This site on an ATP-dependent serine protease from Flavobacteriaceae posed a problem of mixed chemistry. Its helices, strands and loops set leucines and isoleucines right beside acidic and basic side chains, so a binder had to cover greasy surface without cutting charged groups off from water or a partner.

The target sequence was: MAVKVKKAYSYADIVKKSFKTMALTGEWLRHQGVVEQSGSILIYGDSGHGKTTYAMQFMKELTKSGKVLYNTAEEGMRMSFMRSLRLNNMKVVSSKFTFQKEKYDDMVLRLRRKRQPKIVIVDSVQYVFRGKKAADYFNLIEEFDTTLFIFISHVSKGHPEGAVANEIYWDCQNRILIQDFKAIVEKSRCGADEITPLIINQERADARDLKLLKKG

The binder, a nanobody, started as: QVQLQESGGGLVQPGGSLRLSCAASGRTVSYYYMSWFRQAPGKEREFVAVAAPGSGKLFYADSVQGRFTVSRDDAKNTVYLQMNSLKPEDTAVYYCAISYTVDPRTRLSYWGQGTQVTVSA

This is the structural model for those sequences.
Amino acid sequence: MAVKVKKAYSYADIVKKSFKTMALTGEWLRHQGVVEQSGSILIYGDSGHGKTTYAMQFMKELTKSGKVLYNTAEEGMRMSFMRSLRLNNMKVVSSKFTFQKEKYDDMVLRLRRKRQPKIVIVDSVQYVFRGKKAADYFNLIEEFDTTLFIFISHVSKGHPEGAVANEIYWDCQNRILIQDFKAIVEKSRCGADEITPLIINQERADARDLKLLKKG
Amino acid sequence: QVQLQESGGGLVQPGGSLRLSCAASGRTVSYYYMSWFRQAPGKEREFVAVAAPGSGKLFYADSVQGRFTVSRDDAKNTVYLQMNSLKPEDTAVYYCAISYTVDPRTRLSYWGQGTQVTVSA
Repeated sequence: MAVKVKKAYSYADIVKKSFKTMALTGEWLRHQGVVEQSGSILIYGDSGHGKTTYAMQFMKELTKSGKVLYNTAEEGMRMSFMRSLRLNNMKVVSSKFTFQKEKYDDMVLRLRRKRQPKIVIVDSVQYVFRGKKAADYFNLIEEFDTTLFIFISHVSKGHPEGAVANEIYWDCQNRILIQDFKAIVEKSRCGADEITPLIINQERADARDLKLLKKG
Repeated sequence: QVQLQESGGGLVQPGGSLRLSCAASGRTVSYYYMSWFRQAPGKEREFVAVAAPGSGKLFYADSVQGRFTVSRDDAKNTVYLQMNSLKPEDTAVYYCAISYTVDPRTRLSYWGQGTQVTVSA
């Protein structure tokens, strides 16, 4: 039985395609650049540096483009997660997002249902992909090829922890380093003329700055 | 191609003053931390002062607090260090840096080549 080979795209085919992008404006557009509504974004950094706060603020902006599923697989729907929602004033877009705590297989089953959000935040890669391989990441983004996945990853020795997170590190369209309540774009595939860092929380960033400067 | 050029170093007597300047080119600096570090012979490079982007908050090493003033002029892409009441222990090569983070000794930072400040009787 022969494997069916997909038809290749010509130049003419490609120039006729309409590519959907996220409706980012202002500071978010200067920070992230142009973002396609497919593939992946990686947000990574050490614990306690602002990854969750950044993800929630980014989610708020992304609700301008559609509904968001936040997979809180690591933290779950605990008091600490609810406090983060309140502190980031997520109530103002409450009709535009839903939550679940799901590992890889259950998340895939959910996303196959009708009328699922096309923006999915995975918090974290390490919990959702436990026992999974790099191939499972590619299978995910290929099956859900009109969905933007935003992966939150822990670090080990300054790099995303584990084989799956490492694969996302190289494959993602945008890669965001979270450090001391600042977000630094290391990669923006579609880009902009100048990509700027974003201050996640001024008060906390200032406090971190003082600590770092006093140590050295 | 970001380039940083320090100027204003020299020889001065104890109690004297110097004003260092650092002009940046190749990038708009208004979104960056702009900082001064110094290195005396045989010692590690140490923090002196930093001017944060945006609000322009200023931070100083304890050893220079009250004597040195950092300032920035984003329209000129320039950071300054006014050094007053200079002491022999202030003798060092002074470096400016810009960075996405407060500590430019990490990745994603740019450094100048340094300017010598010598405080000697």

Numbering runs sequentially along each chain, not by an antibody scheme. Every structure and binding outcome here came from computation rather than experiment. Each variant was built on the best design so far, called the reference, and compared with it. The first reference was the starting nanobody, which could not be placed on the target with confidence.

## F59K and Y100R

Together, F59K and Y100R were predicted to disfavor complex formation. The swaps replaced aromatic rings in the binder's CDR2 and CDR3 loops with flexible, positively charged side chains. Neither this variant nor the starting design had a reliable pose, so contacts could not explain the difference. Both swaps were dropped.

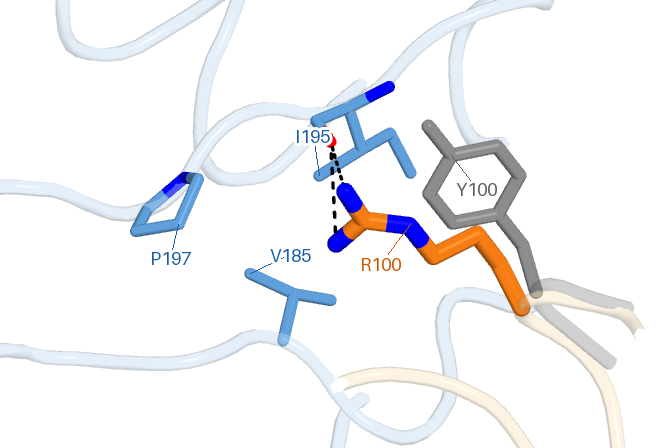
Y100R near target V185, I195 and P197, with the old binder laid onto the new pose, the old side chain in gray, the new one in orange and target residues in blue. Dashes in these pictures mark polar contacts in a single prediction; the discussion ignores those that don't recur across predictions.

## R27N and Y100E

Once R27N and Y100E were introduced, the nanobody became a far tighter binder in the prediction. A defined pose emerged, with N27 in CDR1 resting against target E194 and E100 lying on target I184 and P197. Glutamate may seem an odd partner for two nonpolar residues, but its methylene groups can pack while its charged tip stays in water. The swaps arrived together, so neither could take sole credit. This variant became the reference.

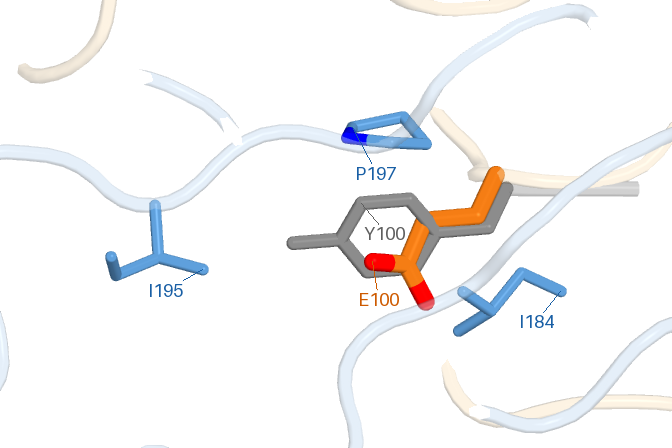
Y100E beside target I184, I195 and P197.

## Y32W and T101S

For predicted binding to the target, Y32W with T101S was very harmful. In the reference, binder Y32 sat against target T196 and P197, and binder T101 against target K182. The variant no longer had a dependable pose. Tryptophan may have been too bulky for that target loop, or serine may have lacked a useful methyl group. The reference stayed.

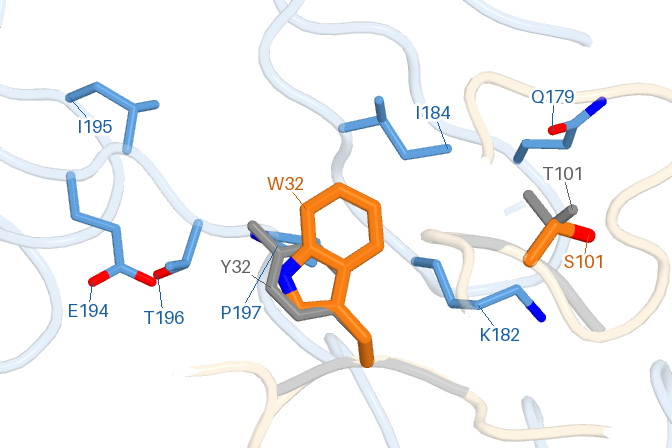
Y32W and T101S laid onto the reference pose, near target K182, T196 and P197.

## N27Y and Y33F

N27Y and Y33F were computed to strongly disfavor complex formation. Binder F33 still lay against target K182 and D209, but without tyrosine's hydroxyl it lost the hydrogen bond to D209. Binder Y27 gave up asparagine's contact with target E194, and target P197 now met binder Y31 and lost binder E100. The missing hydrogen bond was a plausible cost, though it could not be separated from the change at position 27. Neither swap was kept.

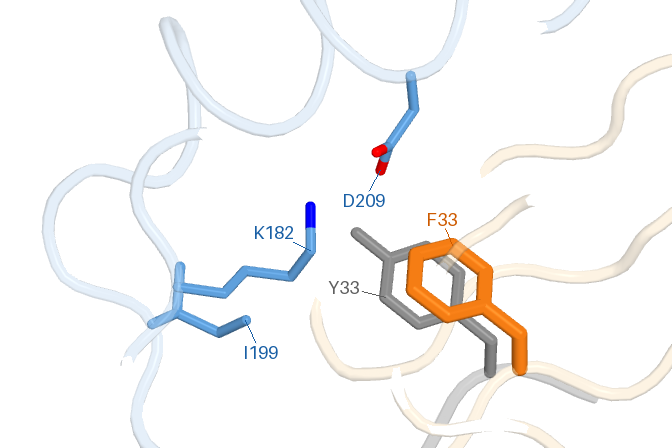
Y33F beside target K182, I199 and D209.

## P53S and G54S

With P53S and G54S in place, the nanobody was predicted to be a much weaker binder. Its P53 had rested on target I199 while G54 grazed target Q202, and with two serines it found no convincing placement. Proline restricts the backbone and glycine permits unusual bends, so replacing both may have changed the shape of CDR2. The pair was discarded.

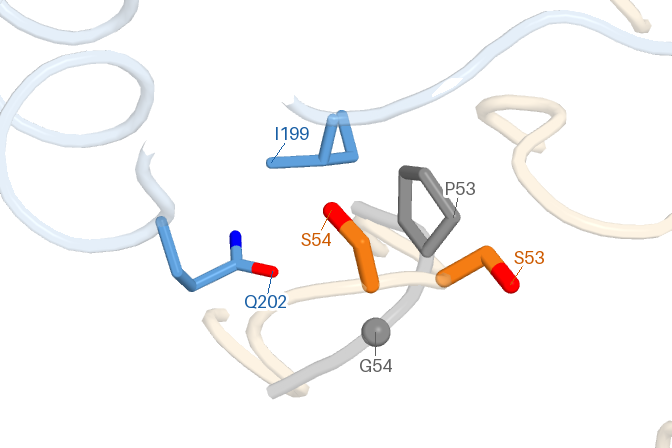
P53S and G54S laid onto the reference pose, near target I199 and Q202.

## S55N, T101Y and V102T

For modelled binding, the combination of S55N, T101Y and V102T was very damaging. Binder S55 had hydrogen-bonded to target Q202 and D206, whereas N55 held no lasting contact. The pose shifted: binder Y101 made a backbone hydrogen bond with target K182 and took over D209 and L213 from binder V102, while T102 moved to target P197.

Binder Y33 gained a hydrogen bond to target D206, but CDR1 lost contacts with target E194 and R30. The gains apparently did not repay the losses, and the reference stood.

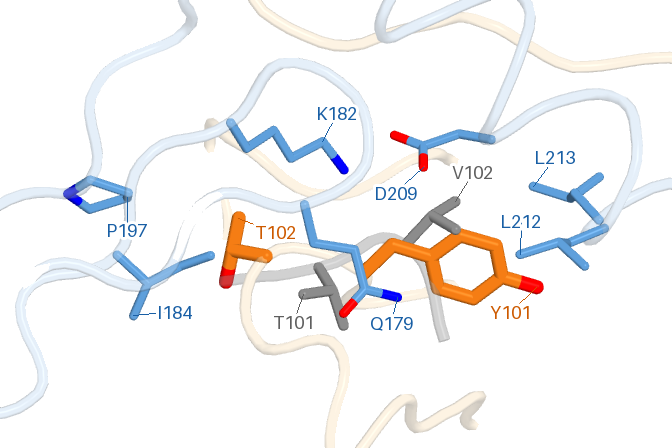
T101Y and V102T among target K182, P197, D209 and L213.

## T28S, G54Y and V102F

T28S, G54Y and V102F were expected to weigh heavily against complex formation. In the reference, T28 made a backbone hydrogen bond with target E194, G54 skimmed target Q202, and V102 nestled against target D209, L212 and L213. The variant could not be placed reliably. Two new rings in place of small residues may have crowded the interface, and all three swaps were dropped.

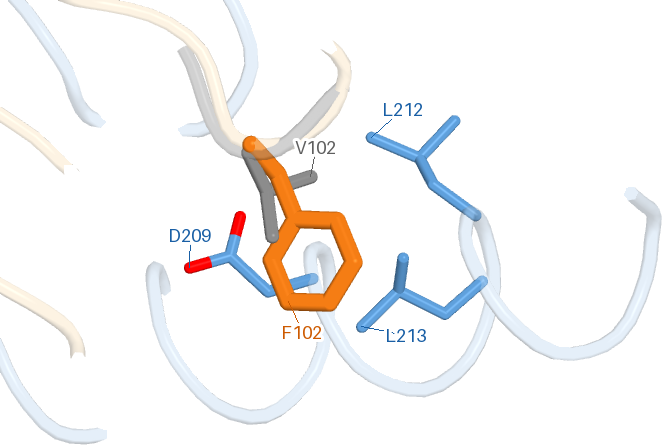
V102F laid onto the reference pose, near target D209, L212 and L213.

## Y31V, E100S and T101G

Once Y31V, E100S and T101G went in, predicted binding became far weaker. Each swap shrank a side chain that had touched the target: Y31 at target R30 and T196, E100 at target I184 and P197, and T101 at target K182. No clear pose remained, perhaps because so much packing surface disappeared at once. The reference was unchanged.

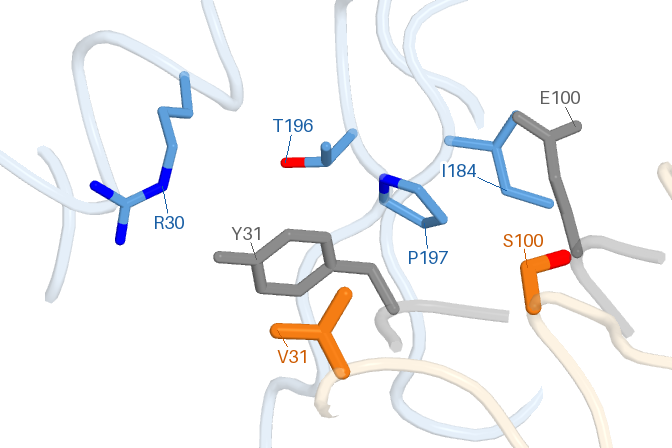
E100S and Y31V with target R30, I184, T196 and P197.

## T28I and A52L

For predicted binding to the target, T28I with A52L was beneficial. Binder A52 had made no consistent contact, but the longer leucine reached the target helix at D206, D209 and L210. Nearby, binder V50 met target L213, binder K57 formed a salt bridge with target D206, and binder F59 moved from target D206 and D209 to K214.

Binder I28 only brushed target E194, losing the backbone hydrogen bond seen with threonine, and binder N27 stopped packing there. That pattern pointed to leucine as the likelier source of the gain, though it was not tested alone. Both swaps entered the new reference.

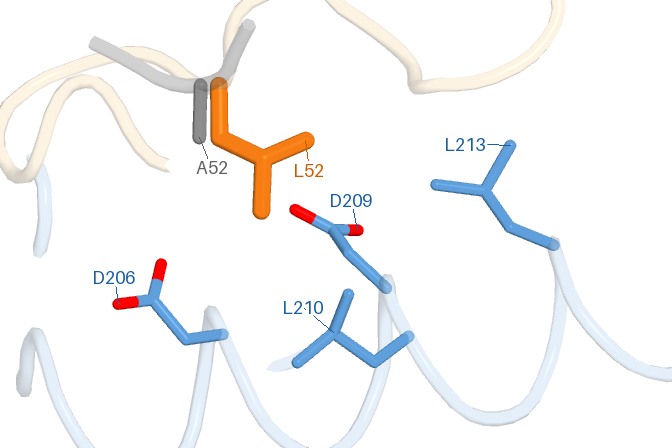
A52L beside target D206, D209, L210 and L213.

## L52K and P53W

L52K and P53W were predicted to sharply disfavor complex formation. Binder L52 had covered the target helix, while P53 lay on target I199 and shared a backbone hydrogen bond with Q202. The variant had no trustworthy pose. Lysine might look suited to target D206 and D209, but it is a poorer partner for L210, and tryptophan may not have fitted in proline's space. Neither was retained.

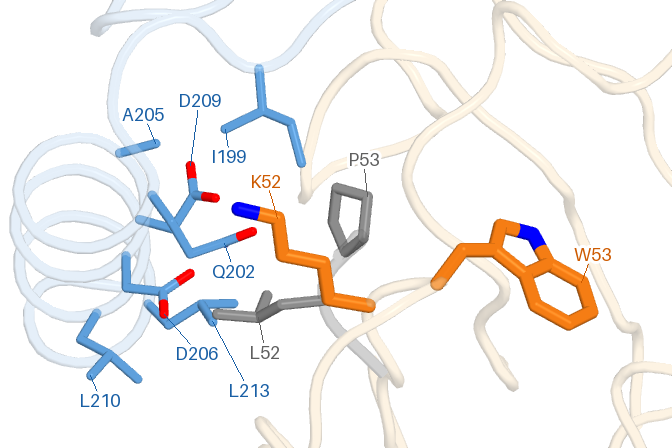
L52K and P53W laid onto the reference pose, near target I199, Q202, D206, D209 and L210.

## I28D and V50W

After I28D and V50W were introduced, the modelled nanobody became a much weaker binder. Its I28 had lightly touched target E194 and V50 had leaned on target L213, but the variant's position was uncertain. Aspartate could have been repelled by the target glutamate, and tryptophan could have overfilled the space beside the leucine. The reference stayed.

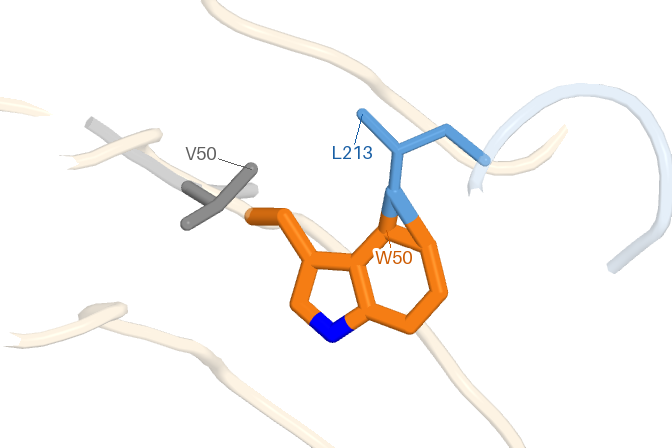
V50W beside target L213.

## N27R, I28T and P53N

For computed binding, the set of N27R, I28T and P53N was helpful. The first two swaps restored the starting residues. Binder R27 packed against target E194, where N27 had made a backbone hydrogen bond, and T28 engaged that glutamate through both backbone and side-chain hydrogen bonds. Binder N53 preserved proline's contacts with target I199 and Q202. Better hydrogen bonding to E194 was a reasonable explanation, although no swap was isolated. All three were carried into the new reference.

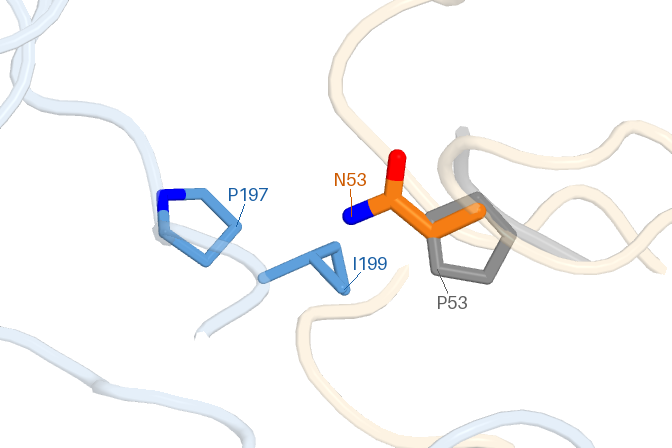
P53N beside target P197 and I199.

## N53V and T101F

N53V and T101F were computed to work strongly against complex formation. Binder V53 lost asparagine's hold on target I199 and Q202. Binder T101 had only skirted target Q179, K182 and I184, whereas F101 made a backbone hydrogen bond with K182 and pressed against target D209 and L213. These contacts belonged to a different pose, which suggested that the ring's gains came at the expense of the wider fit. The variant was set aside.

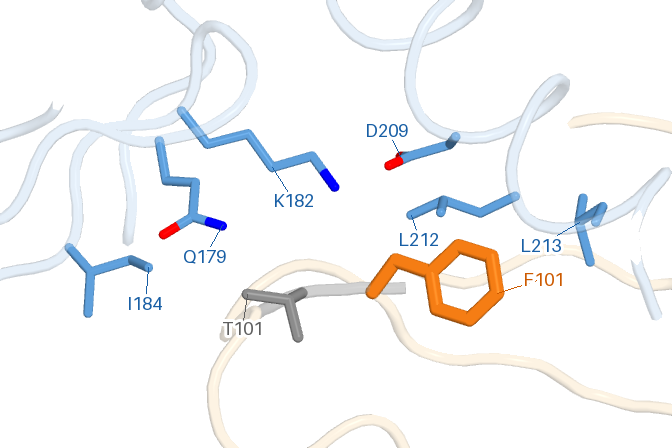
T101F among target Q179, K182, I184, D209 and L213.

## T28S, Y33N and L52K

Once it carried T28S, Y33N and L52K, the nanobody was expected to bind far more weakly. No reliable pose replaced the one in which T28 bonded to target E194, Y33 engaged target K182 and D209, and L52 covered the target helix. Serine kept a hydroxyl, so the lost ring and the new charge seemed likelier causes. None of the swaps was kept.

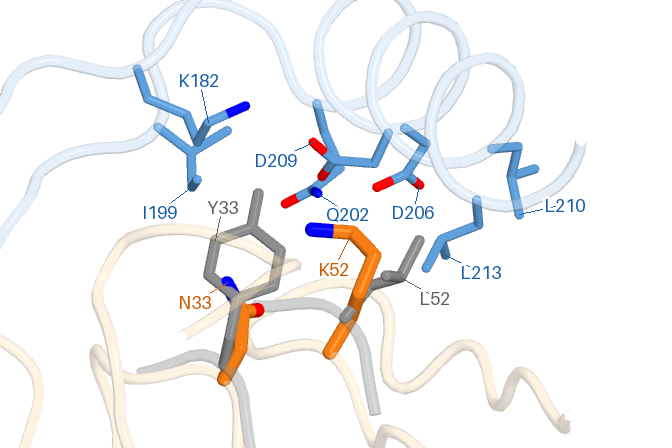
L52K and Y33N laid onto the reference pose, near target K182, D206, D209 and L210.

## L52E and N53S

For predicted binding, L52E with N53S was very detrimental. The variant did not settle into a clear pose. Glutamate would have put negative charge where leucine met target D206, D209 and L210, and serine may have offered target I199 less surface than asparagine did. Both charges at binder position 52 had now fared badly, consistent with a nonpolar preference, though always alongside other swaps. The reference held.

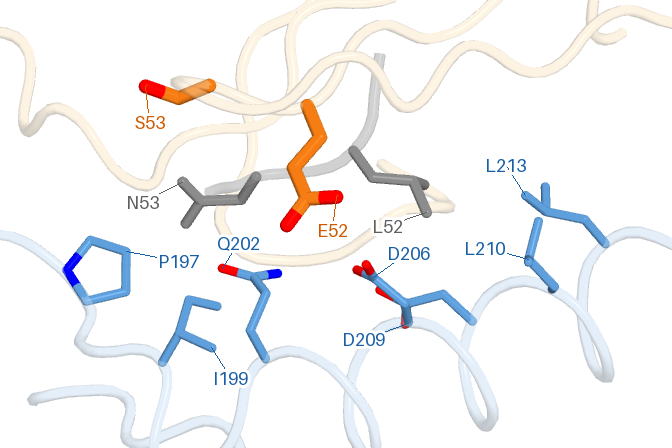
L52E and N53S laid onto the reference pose, near target I199, D206, D209 and L210.

## N53K and E100I

In the prediction, N53K and E100I greatly disfavored complex formation. Binder N53 had contacted target I199 and Q202, and E100 had lain across target I184 and P197. Isoleucine would seem a natural match for that last pair, yet the variant had no credible placement. The contacts did not reveal which swap was responsible, and both were dropped.

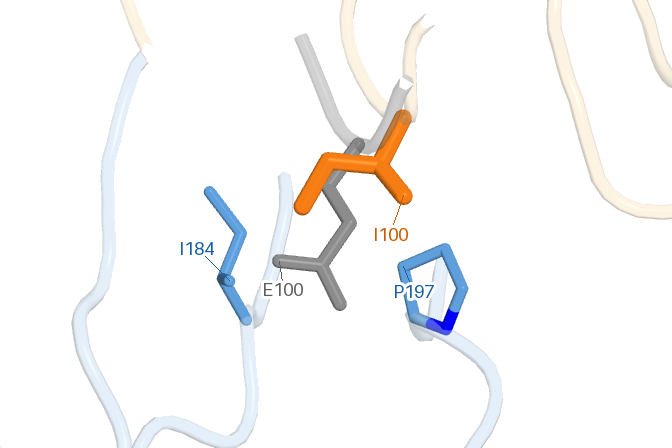
E100I beside target I184 and P197.

## Y33K, N53F and S55K

With Y33K, N53F and S55K introduced, computed binding became much weaker. Binder K33 lost tyrosine's contacts with target K182 and D209. Binder F53 kept the contacts with target I199 and Q202 and added K182, while binder K55 kept only the backbone hydrogen bond with Q202, losing serine's bond to target D206.

As the pose shifted, binder K57 and V102 gained contacts, but R27 left target E194, and binder F47 and V50 left target L213. Positive charges were apparently no substitute for well-placed hydroxyls beside the target's aspartates. The reference remained.

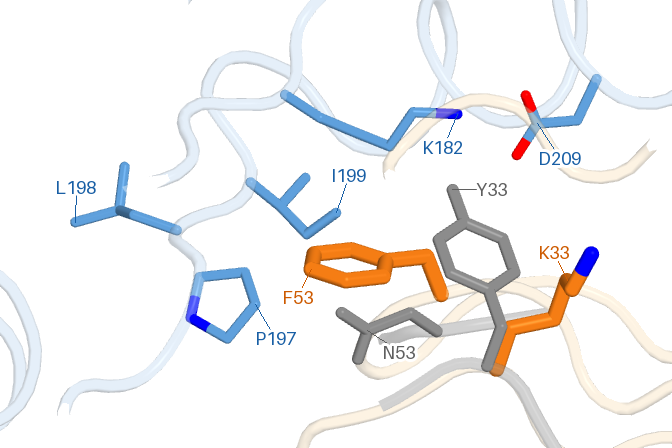
N53F and Y33K with target K182, I199 and D209.

## Y33W and G54N

For modelled binding to the target, Y33W with G54N was very harmful. The nanobody adopted a different pose, with W33 spread across target D206, D209, L210 and L213 but lacking tyrosine's hydrogen bond to D209. Binder N54, like glycine before it, only grazed target Q202. The larger ring may have drawn the binder into a less favorable arrangement. Neither swap was kept.

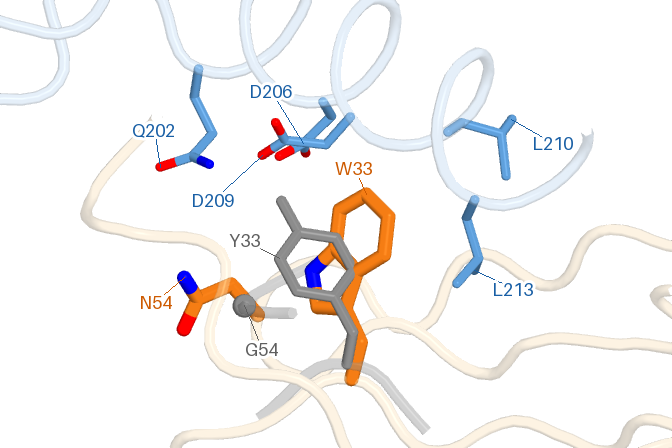
Y33W and G54N near target Q202, D206, D209, L210 and L213, with the old binder laid onto the new pose.

## What the predictions favored

The best design overall came from the N27R, I28T and P53N variant. It differed from the start only by A52L, P53N and Y100E, yet it had a confidently modelled interface and far better predicted binding.

Its sequence was: QVQLQESGGGLVQPGGSLRLSCAASGRTVSYYYMSWFRQAPGKEREFVAVALNGSGKLFYADSVQGRFTVSRDDAKNTVYLQMNSLKPEDTAVYYCAISETVDPRTRLSYWGQGTQVTVSA

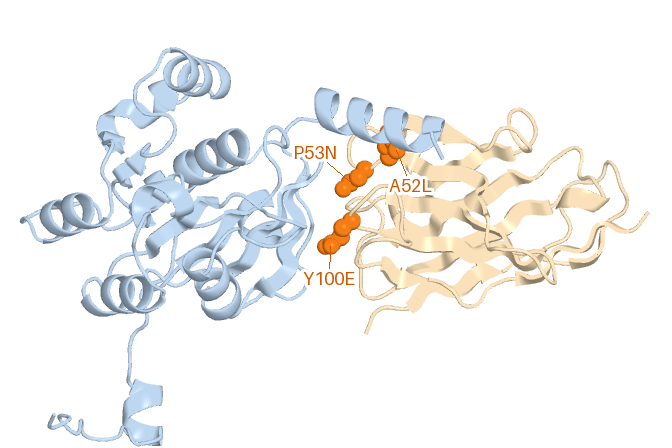
The whole final complex, with the target in pale blue, the binder in pale orange and side chains that differ from the start as orange spheres.

The predictions favored nonpolar cover for the target helix around L210 and L213, supplied by binder F47, V50, L52, F59 and V102. The target's polar groups were met by hydroxyls: binder Y33 for target D209, S55 for target D206, T28 and Y32 for target E194, and Y31 for target R30. Salt bridges joined binder K57 to target D206 and binder R107 to target E186. Proline or asparagine at binder position 53 suited target I199, and glutamate at 100, lying on target I184 and P197, was present in every confidently placed design.

What to avoid was less certain, because swaps always came in groups. The predictions went against variants that charged binder position 52, replaced Y33 or S55, or put large rings at 50, 53, 54, 101 or 102. They favored modest aliphatic side chains at 50, 52 and 102, with hydroxyls kept in reach of the target's acids.